Designing a minibinder against a polyhydroxyalkanoic acid system protein

The target is a polyhydroxyalkanoic acid system family protein from Bdellovibrionota, and the sequence used may represent one domain of it. Its binding site is a largely hydrophobic surface formed by helices and strands, bordered by loops and charged side chains. The binder has 82 residues and meets this site with two helices.

Target sequence: MATYKRSIPIPGKTSAEIYDRISKAISKFQENDSGKFGKFDITTDAASKSVKLESSHVTADLQCMDGEVQLAGKLSFLASAFKSKIDSGINDWVAKAFQS

Starting binder sequence: DEEELEELIEALIEALALAAILAPFYQALMTLIAERYFDRRGGGDEEVRREKRRFLENLERRQREFLEEILREIERLRRRLA

Predicted starting complex, target first:
Amino acid sequence: MATYKRSIPIPGKTSAEIYDRISKAISKFQENDSGKFGKFDITTDAASKSVKLESSHVTADLQCMDGEVQLAGKLSFLASAFKSKIDSGINDWVAKAFQS
Amino acid sequence: DEEELEELIEALIEALALAAILAPFYQALMTLIAERYFDRRGGGDEEVRREKRRFLENLERRQREFLEEILREIERLRRRLA
């Protein structure tokens, strides 16, 4: 089992504001796209401001905090071979969004 | 060994699916960052508001392109299982 961790700073926003935006994104994703990518169990907890995603080979937790989001993921050994591709793709997408 | 290959393919599909599921979360977070950035530059200035709209539209377009690319890869892998 391999782990994946990332912290995303969101200056000037409270954990409640961040969680609210993320929960809306979850609802929209569940309405529009969730079946296309297979079955993931998505559990939200408004009290702790967290989201958990679970499947057979992958889990991920998002924890909303004042001014940041912490993402922690666990990948099965087979899935971990693609950890760098996942991380690189997300980093590239984030970087390109701020260049324009 | 076909059973090991099939488990590998299923694990790859789930890893790609995670990347796709995380994209709307990252878009929501990038939107929050952009709101603060553009508001600090002058949220009442019409040119700044136009820049904000263009940025958010570009971010949404890139997310759709990323999701479509991931879906194509997942479908390619699913055909290996069928």
């Amino acid at each position: 089992m391999a782990t994946y961790k990332r912290s995303i700073p969101i200056p000037g926003k409270t954990s409640a504001e961040i969680y609210d935006r993320i929960s809306k994104a979850i609802s929209k994703f569940q309405e529009n796209d969730s079946g296309k990518f297979g079955k993931f169990d998505i559990t939200t907890d408004a009290a702790s401001k967290s989201v958990k995603l679970e499947s057979s080979h992958v889990t991920a937790d998002l924890q909303c905090m004042d001014g940041e989001v912490q993402l922690a993921g666990k990948l099965s050994f087979l899935a971990s071979a693609f950890k760098s591709k996942i991380d690189s793709g997300i980093n590239d997408w984030v970087a390109k969004a701020f260049q324009s | 060994d076909e059973e090991e290959l099939e488990e590998l393919i299923e694990a790859l599909i789930e890893a790609l699916a995670l990347a796709a599921i995380l994209a709307p979360f990252y878009q929501a977070l990038m939107t929050l960052i952009a709101e603060r950035y553009f508001d600090r530059r002058g949220g009442g200035d019409e040119e700044v508001r136009r820049e904000k709209r263009r940025f958010l539209e570009n971010l949404e377009r890139r997310q759709r392109e990323f999701l479509e690319e991931i879906l194509r890869e997942i479908e390619r892998l699913r055909r290996r299982l069928a």

All complexes described here are modelled, and all binding outcomes are predictions drawn from them, not measurements. Mutations always refer to the binder. Each mutant is made from, and compared with, the running best, which is initially the starting design.

1. Leu32Met + Leu71Lys has a neutral predicted effect and is not kept. In the first helix, methionine takes over leucine's contacts with target Ile10, Lys13, Ile18 and Arg21. In the second, the new lysine still lies against target Lys36 and Phe37, although it brings a positive charge close to that of Lys36. Both replacements have long carbon chains, which probably preserve the packing.

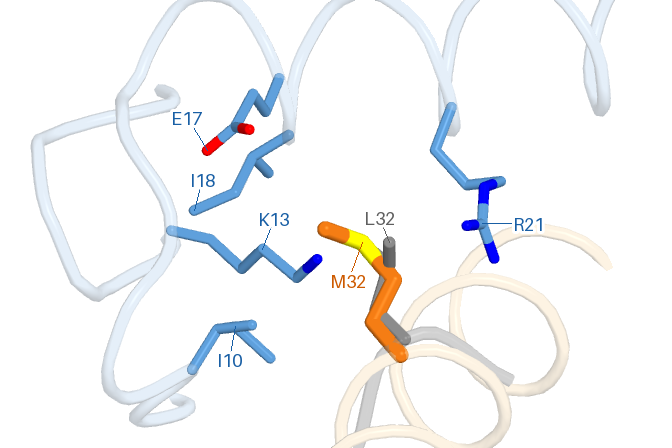
Leu32Met near target Ile10, Lys13, Ile18 and Arg21, with the old side chain gray, the new one orange and target residues blue. These views use one predicted model apiece and draw its polar contacts as dashes; the text counts only contacts that most of the models share.

2. Ile74Trp is strongly disfavored by the calculation and is discarded. Ile74, in the second helix, rests against Phe37 in a target loop. The mutant cannot be placed reliably on the target, so its contacts are unknown. One plausible reading is that the large, rigid indole does not fit where isoleucine does.

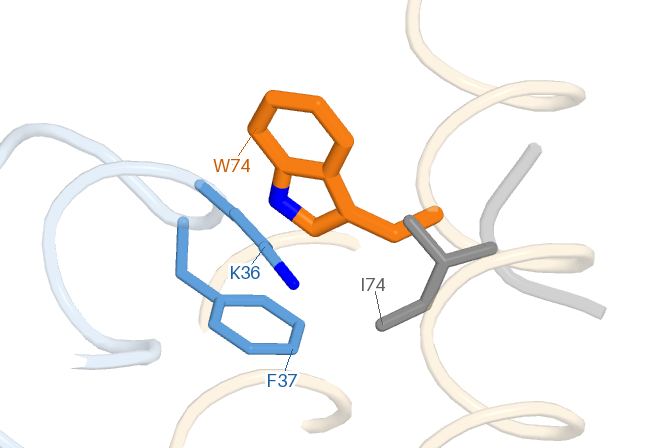
Ile74Trp beside target Lys36 and Phe37.

3. With Arg62Thr, the modelled interface is essentially no better or worse, and arginine stays. This second-helix arginine lies against target Lys96, placing like charges together. Threonine removes that pairing, still touches Lys96 and hydrogen-bonds to target Trp93. The changes look helpful, but they yield no predicted gain.

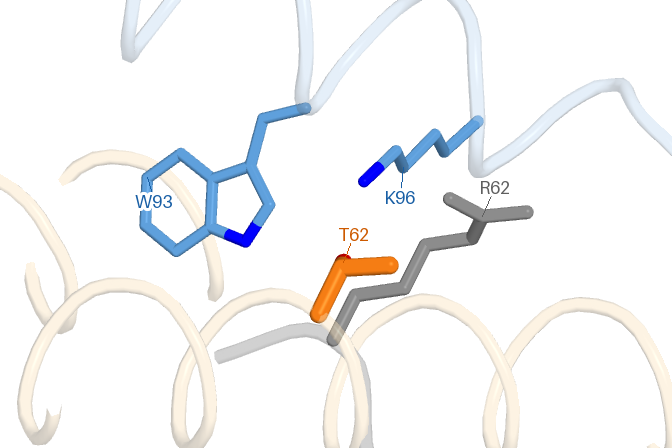
Arg62Thr with target Trp93 and Lys96.

4. The calculation is indifferent to Ile21Met, which is not adopted. Ile21, midway along the first helix, sits among target Phe29, Phe40 and Leu53. The longer methionine retains these neighbors and reaches target Ile42, while binder Ala11 loses touch with target Ala79. The pocket appears to accept a flexible hydrophobic chain without rewarding the extra reach.

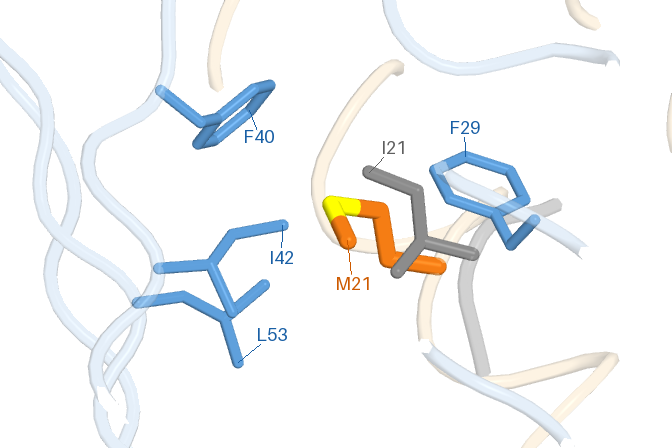
Ile21Met among target Phe29, Phe40, Ile42 and Leu53.

5. For Leu18Ser + Arg62His the predicted effect is negative, and the pair is dropped. Leu18, in the first helix, touches Val58 on a target strand, and Arg62 adjoins target Lys96. The mutant's binding position is too uncertain to assign contacts. Putting a small polar serine against a hydrophobic surface is a likely cost, particularly as position 62 tolerates threonine, but histidine may also contribute.

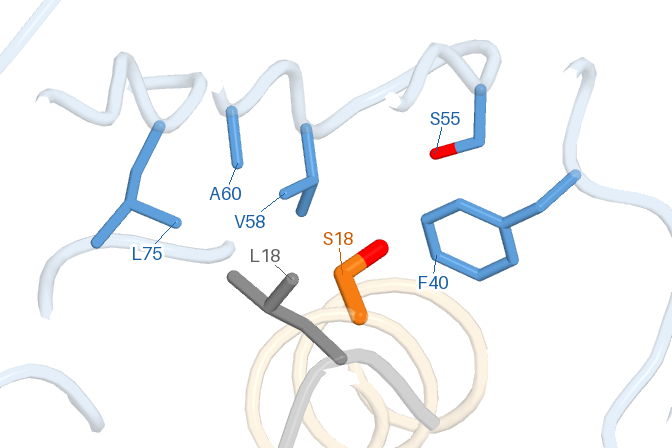
Leu18Ser, with the mutant laid onto the earlier design's pose, near target Phe40, Ser55, Val58, Ala60 and Leu75.

6. Ala17Thr is favored by the calculation and becomes the running best. Alanine at this first-helix position touches target Phe37 and Phe40. Threonine keeps those contacts, meets target Gly38 and hydrogen-bonds to its backbone. With both a methyl and a hydroxyl group, it seems well matched to a loop that offers aromatic rings beside an accessible backbone. Nearby, binder Leu16 and Leu18 pick up target Phe82 and Ala60, respectively, although binder Phe25 loses target Leu53.

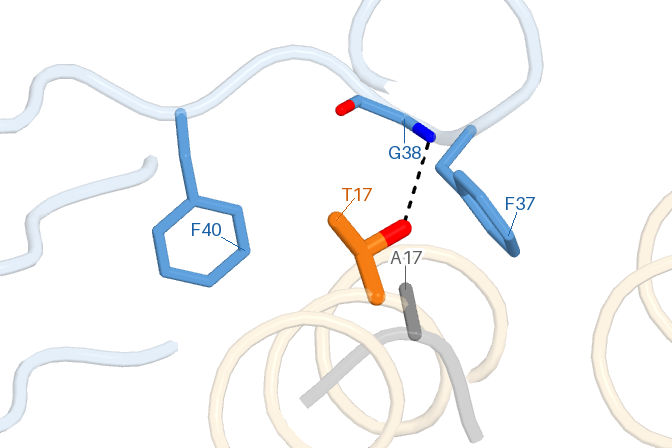
Ala17Thr beside target Phe37, Gly38 and Phe40.

7. Glu7Trp leaves the predicted outcome about the same and is set aside. Near the start of the first helix, Glu7 hydrogen-bonds to target His57. Tryptophan also forms such a bond and lays its ring against target His57, Ser76 and Leu78. Covering more surface at this edge of the site evidently adds little.

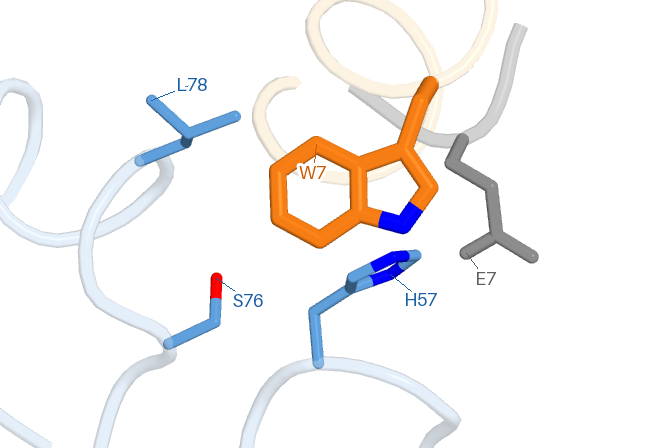
Glu7Trp near target His57, Ser76 and Leu78.

8. The modelled interface improves with Leu12Glu + Gln27Gly, and both are carried forward. Neither original first-helix residue makes a consistent contact with the target in the preceding running best. Glu12 now lies against target Phe82, whereas Gly27 only grazes target Trp93. Binder Leu8 also gains Phe82, and binder Ala23 and Met30 gain Trp93, though the recent contacts of Leu16 and Leu18 disappear. Removing the glutamine side chain may let the helix settle against Trp93, and glutamate may suit the nearby target Lys85, but the mutations are not tested separately.

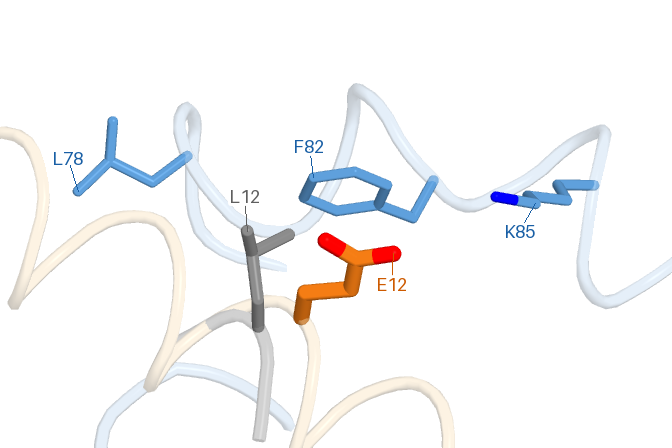
Leu12Glu near target Leu78, Phe82 and Lys85.

9. Phe25Lys has a strongly negative predicted effect and is rejected. Phe25 projects from the first helix toward target Ile22 and Leu62. Lysine reaches both, and target Ile26 as well, but it carries a charge into hydrophobic surroundings. The cost of stripping water from that charge probably outweighs the packing. Binder Ala23 and Met30 also lose target Trp93, and binder Ile33 loses target Ile10.

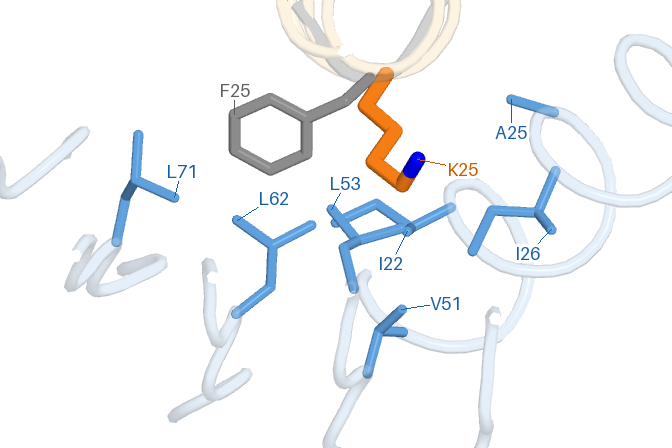
Phe25Lys among target Ile22, Ala25, Ile26, Val51, Leu53, Leu62 and Leu71.

10. The modelled interface deteriorates sharply with Leu16Val, so leucine is retained. Leu16, in the first helix, only brushes target Ile86, while valine touches target Lys85. Binder Thr17 shifts its hydrogen bond from the backbone of target Gly38 to that of Phe37, and binder Glu7 loses its bond to target His57. Valine's branching close to the backbone is less suited to a helix and may disturb this segment. Its own contacts do not explain so large a loss.

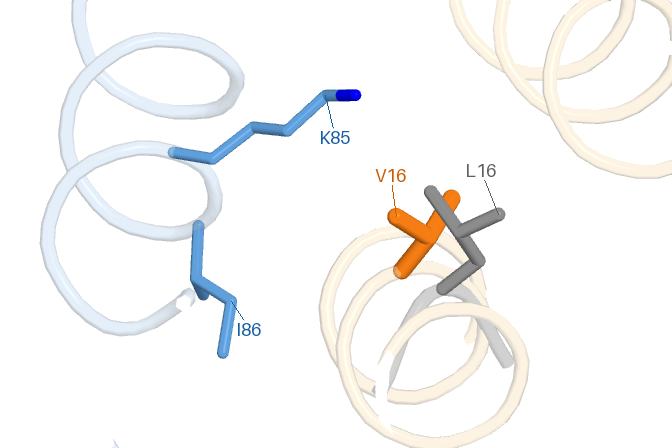
Leu16Val beside target Lys85 and Ile86.

11. Pro24Val has a positive predicted effect and joins the running best. Proline, within the first helix, contacts target Phe29. Valine keeps this contact and adds target Ala25, while binder Arg36 gains target Gly12. Valine also supplies the backbone NH that proline lacks, so the benefit may combine better hydrophobic packing with more regular helical hydrogen bonding.

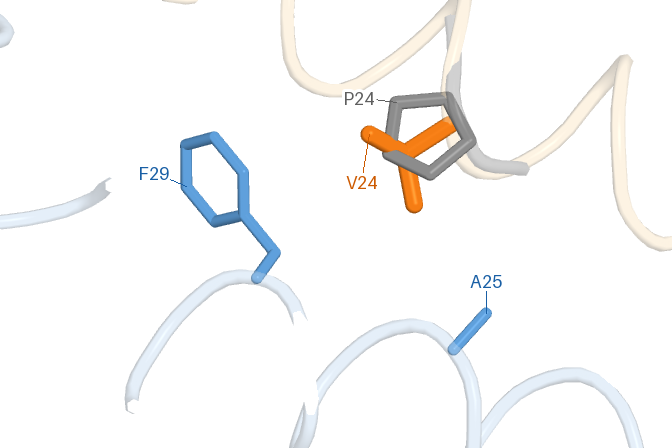
Pro24Val against target Ala25 and Phe29.

12. Tyr26Trp + Ala28Pro + Glu60Asn is disfavored by the calculation, and none is kept. In the first helix, Tyr26 hydrogen-bonds to target Arg6 and nestles among target Ile8, Leu71, Ile90, Trp93 and Val94. Tryptophan gives up the bond and the contacts with Leu71 and Ile90. Pro28 adds target Ala25 to alanine's contact with target Arg21, but may strain the helix. In the second helix, Asn60 forfeits glutamate's salt bridge to target Lys28. Any of these changes could contribute to the decline.

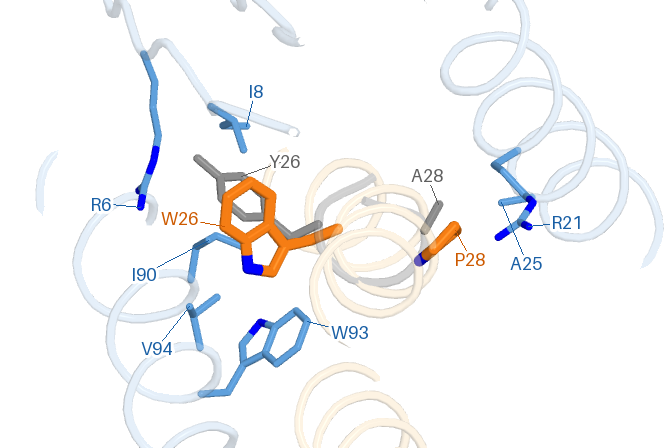
Tyr26Trp and Ala28Pro with target Arg6, Ile8, Arg21, Ala25, Ile90, Trp93 and Val94.

13. The predicted effect of Ile33Leu is negligible, and isoleucine remains. Toward the end of the first helix, either isomer touches Ile10 in a target loop. This contact seems insensitive to where the hydrophobic side chain branches.

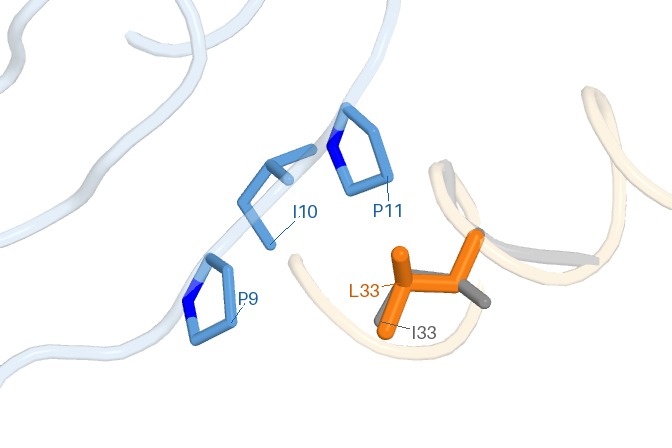
Ile33Leu beside target Pro9, Ile10 and Pro11.

14. Ile21Leu is neither favored nor disfavored, leaving the running best unchanged. Leucine meets the same target residues as isoleucine: Phe29, Phe40 and Leu53. Taken with the methionine mutant, this suggests that the pocket accommodates several shapes of medium-sized hydrophobic side chain.

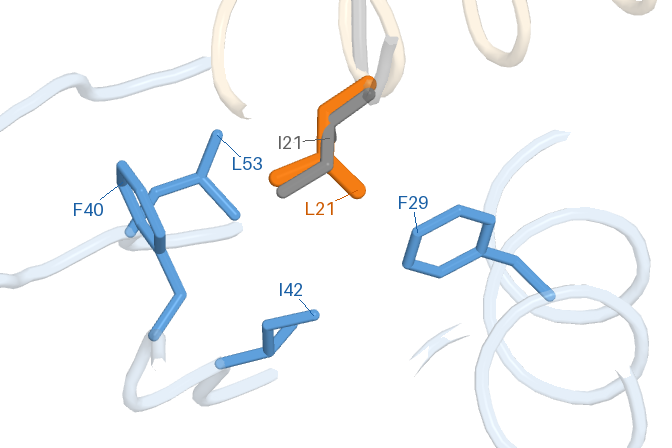
Ile21Leu among target Phe29, Phe40, Ile42 and Leu53.

15. With Leu18Phe + Thr31Ser + Glu69Arg the modelled interface improves, and all three enter the running best. Where Leu18 touches only target Val58, phenylalanine also spans target Tyr4, Leu53 and Ala60. Further along the first helix, Ser31 hydrogen-bonds to target Arg21, which threonine scarcely reaches. Position 69, in the second helix, makes no lasting target contact with either residue. Elsewhere, binder Arg64 gains a salt bridge to target Asp33 and binder Met30 reaches target Ala97, while binder Tyr26 loses target Leu71. Fuller coverage of the strands by the phenyl ring is an attractive explanation, consistent with the decline of the Leu18Ser-containing mutant, but its share cannot be isolated.

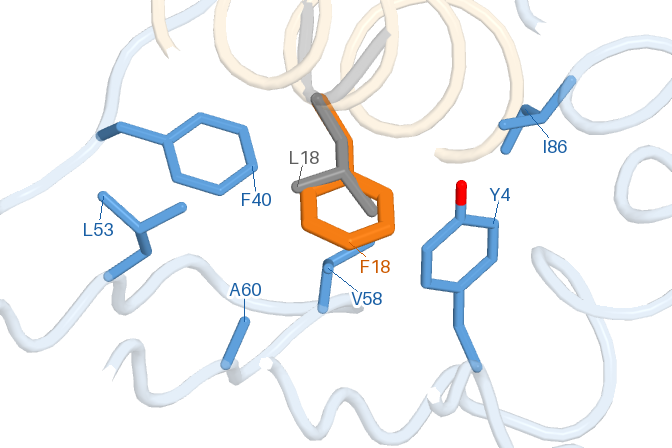
Leu18Phe among target Tyr4, Phe40, Leu53, Val58, Ala60 and Ile86.

16. Phe25Ile makes no appreciable predicted difference and is not carried forward. Phenylalanine at this stage contacts target Ile22, Ile26, Leu53 and Leu62, of which the smaller isoleucine keeps Ile22 and Leu62. Binder Phe18 gains target Phe40, perhaps compensating. The contrast with lysine suggests that nonpolar character matters more here than an aromatic ring.

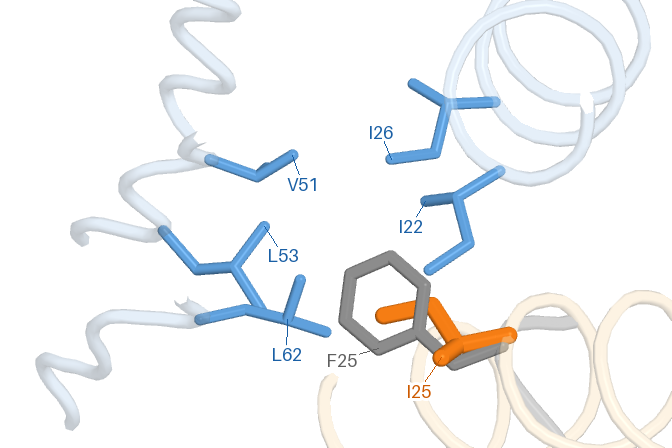
Phe25Ile among target Ile22, Ile26, Val51, Leu53 and Leu62.

17. For Leu71Arg the calculation shows no real preference, and leucine stays. Arginine lies against target Lys36 and Phe37 as leucine does, although binder Arg78 loses its hydrogen bond to the Lys36 backbone. As with the earlier lysine, the carbon chain probably supplies the packing while the charged tip can reach water.

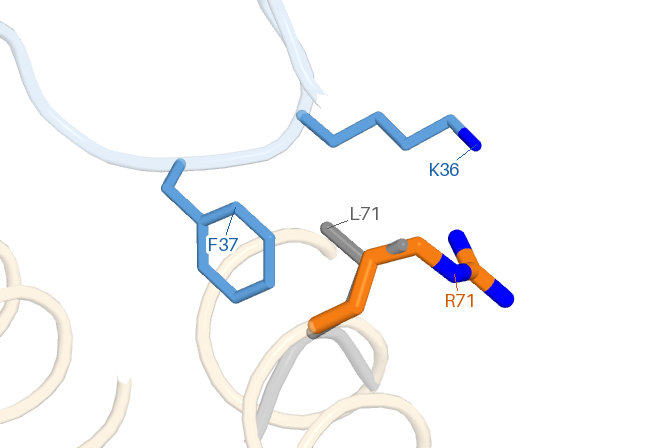
Leu71Arg beside target Lys36 and Phe37.

18. Met30Ile has little predicted effect and is not adopted. From the first helix, methionine stretches across target Trp93, Val94, Ala97 and Phe98. The shorter isoleucine touches only Phe98, while binder Leu59 moves against Trp93. That substitute contact may explain why the reduced reach costs so little.

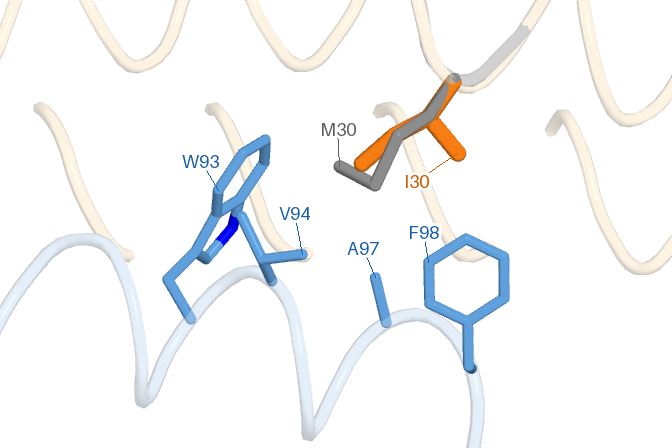
Met30Ile near target Trp93, Val94, Ala97 and Phe98.

The overall best design is mutant 15, which carries Leu12Glu + Ala17Thr + Leu18Phe + Pro24Val + Gln27Gly + Thr31Ser + Glu69Arg. The calculation favors it strongly over the starting design and models its interface with confidence.

Final binder sequence: DEEELEELIEAEIEALTFAAILAVFYGALMSLIAERYFDRRGGGDEEVRREKRRFLENLERRQREFLERILREIERLRRRLA

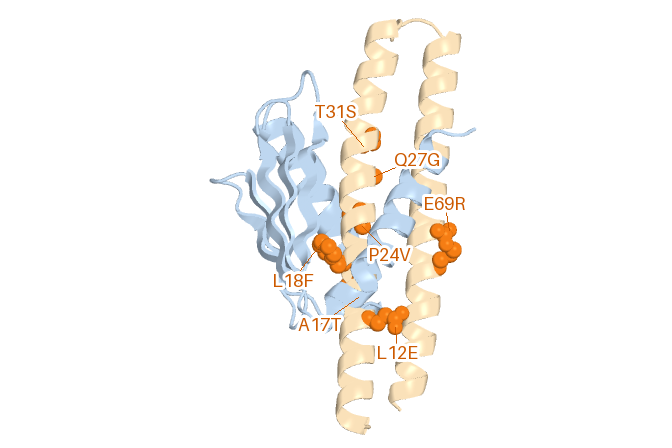
The final complex, with the target pale blue, the binder pale orange and side chains that differ from the start shown as orange spheres.

For this target, the predictions favor a long first helix with a continuous hydrophobic face. In the best design, binder Phe18 covers the target strands, Ile21 and Val24 meet target Phe29, and Phe25 lies against target Ile22 and Leu62. Binder Tyr26, Leu29 and Met30 extend this face toward target Ile8, Ile10 and Trp93. Positions 21, 25, 30 and 33 accept other hydrophobic residues of moderate size, and the second helix adds nonpolar packing around target Phe37 and Trp93.

At the margins, the predictions favor polar groups with a partner in reach, most clearly threonine at binder position 17 beside the target Gly38 backbone. The final model also pairs binder Ser31 and Glu35 with target Arg21, binder Glu12 with target Lys85, and binder Glu14 with the target loop from Ser55 to His57, though their individual worth is untested.

The clearest binder changes to avoid are lysine at position 25, valine at 16 and tryptophan at 74. Serine at 18, tryptophan at 26 and proline at 28 are suspect, but appear only in combinations. Extra contacts alone bring no assured gain: the predictions favor side chains that suit both the local target surface and the helix that carries them.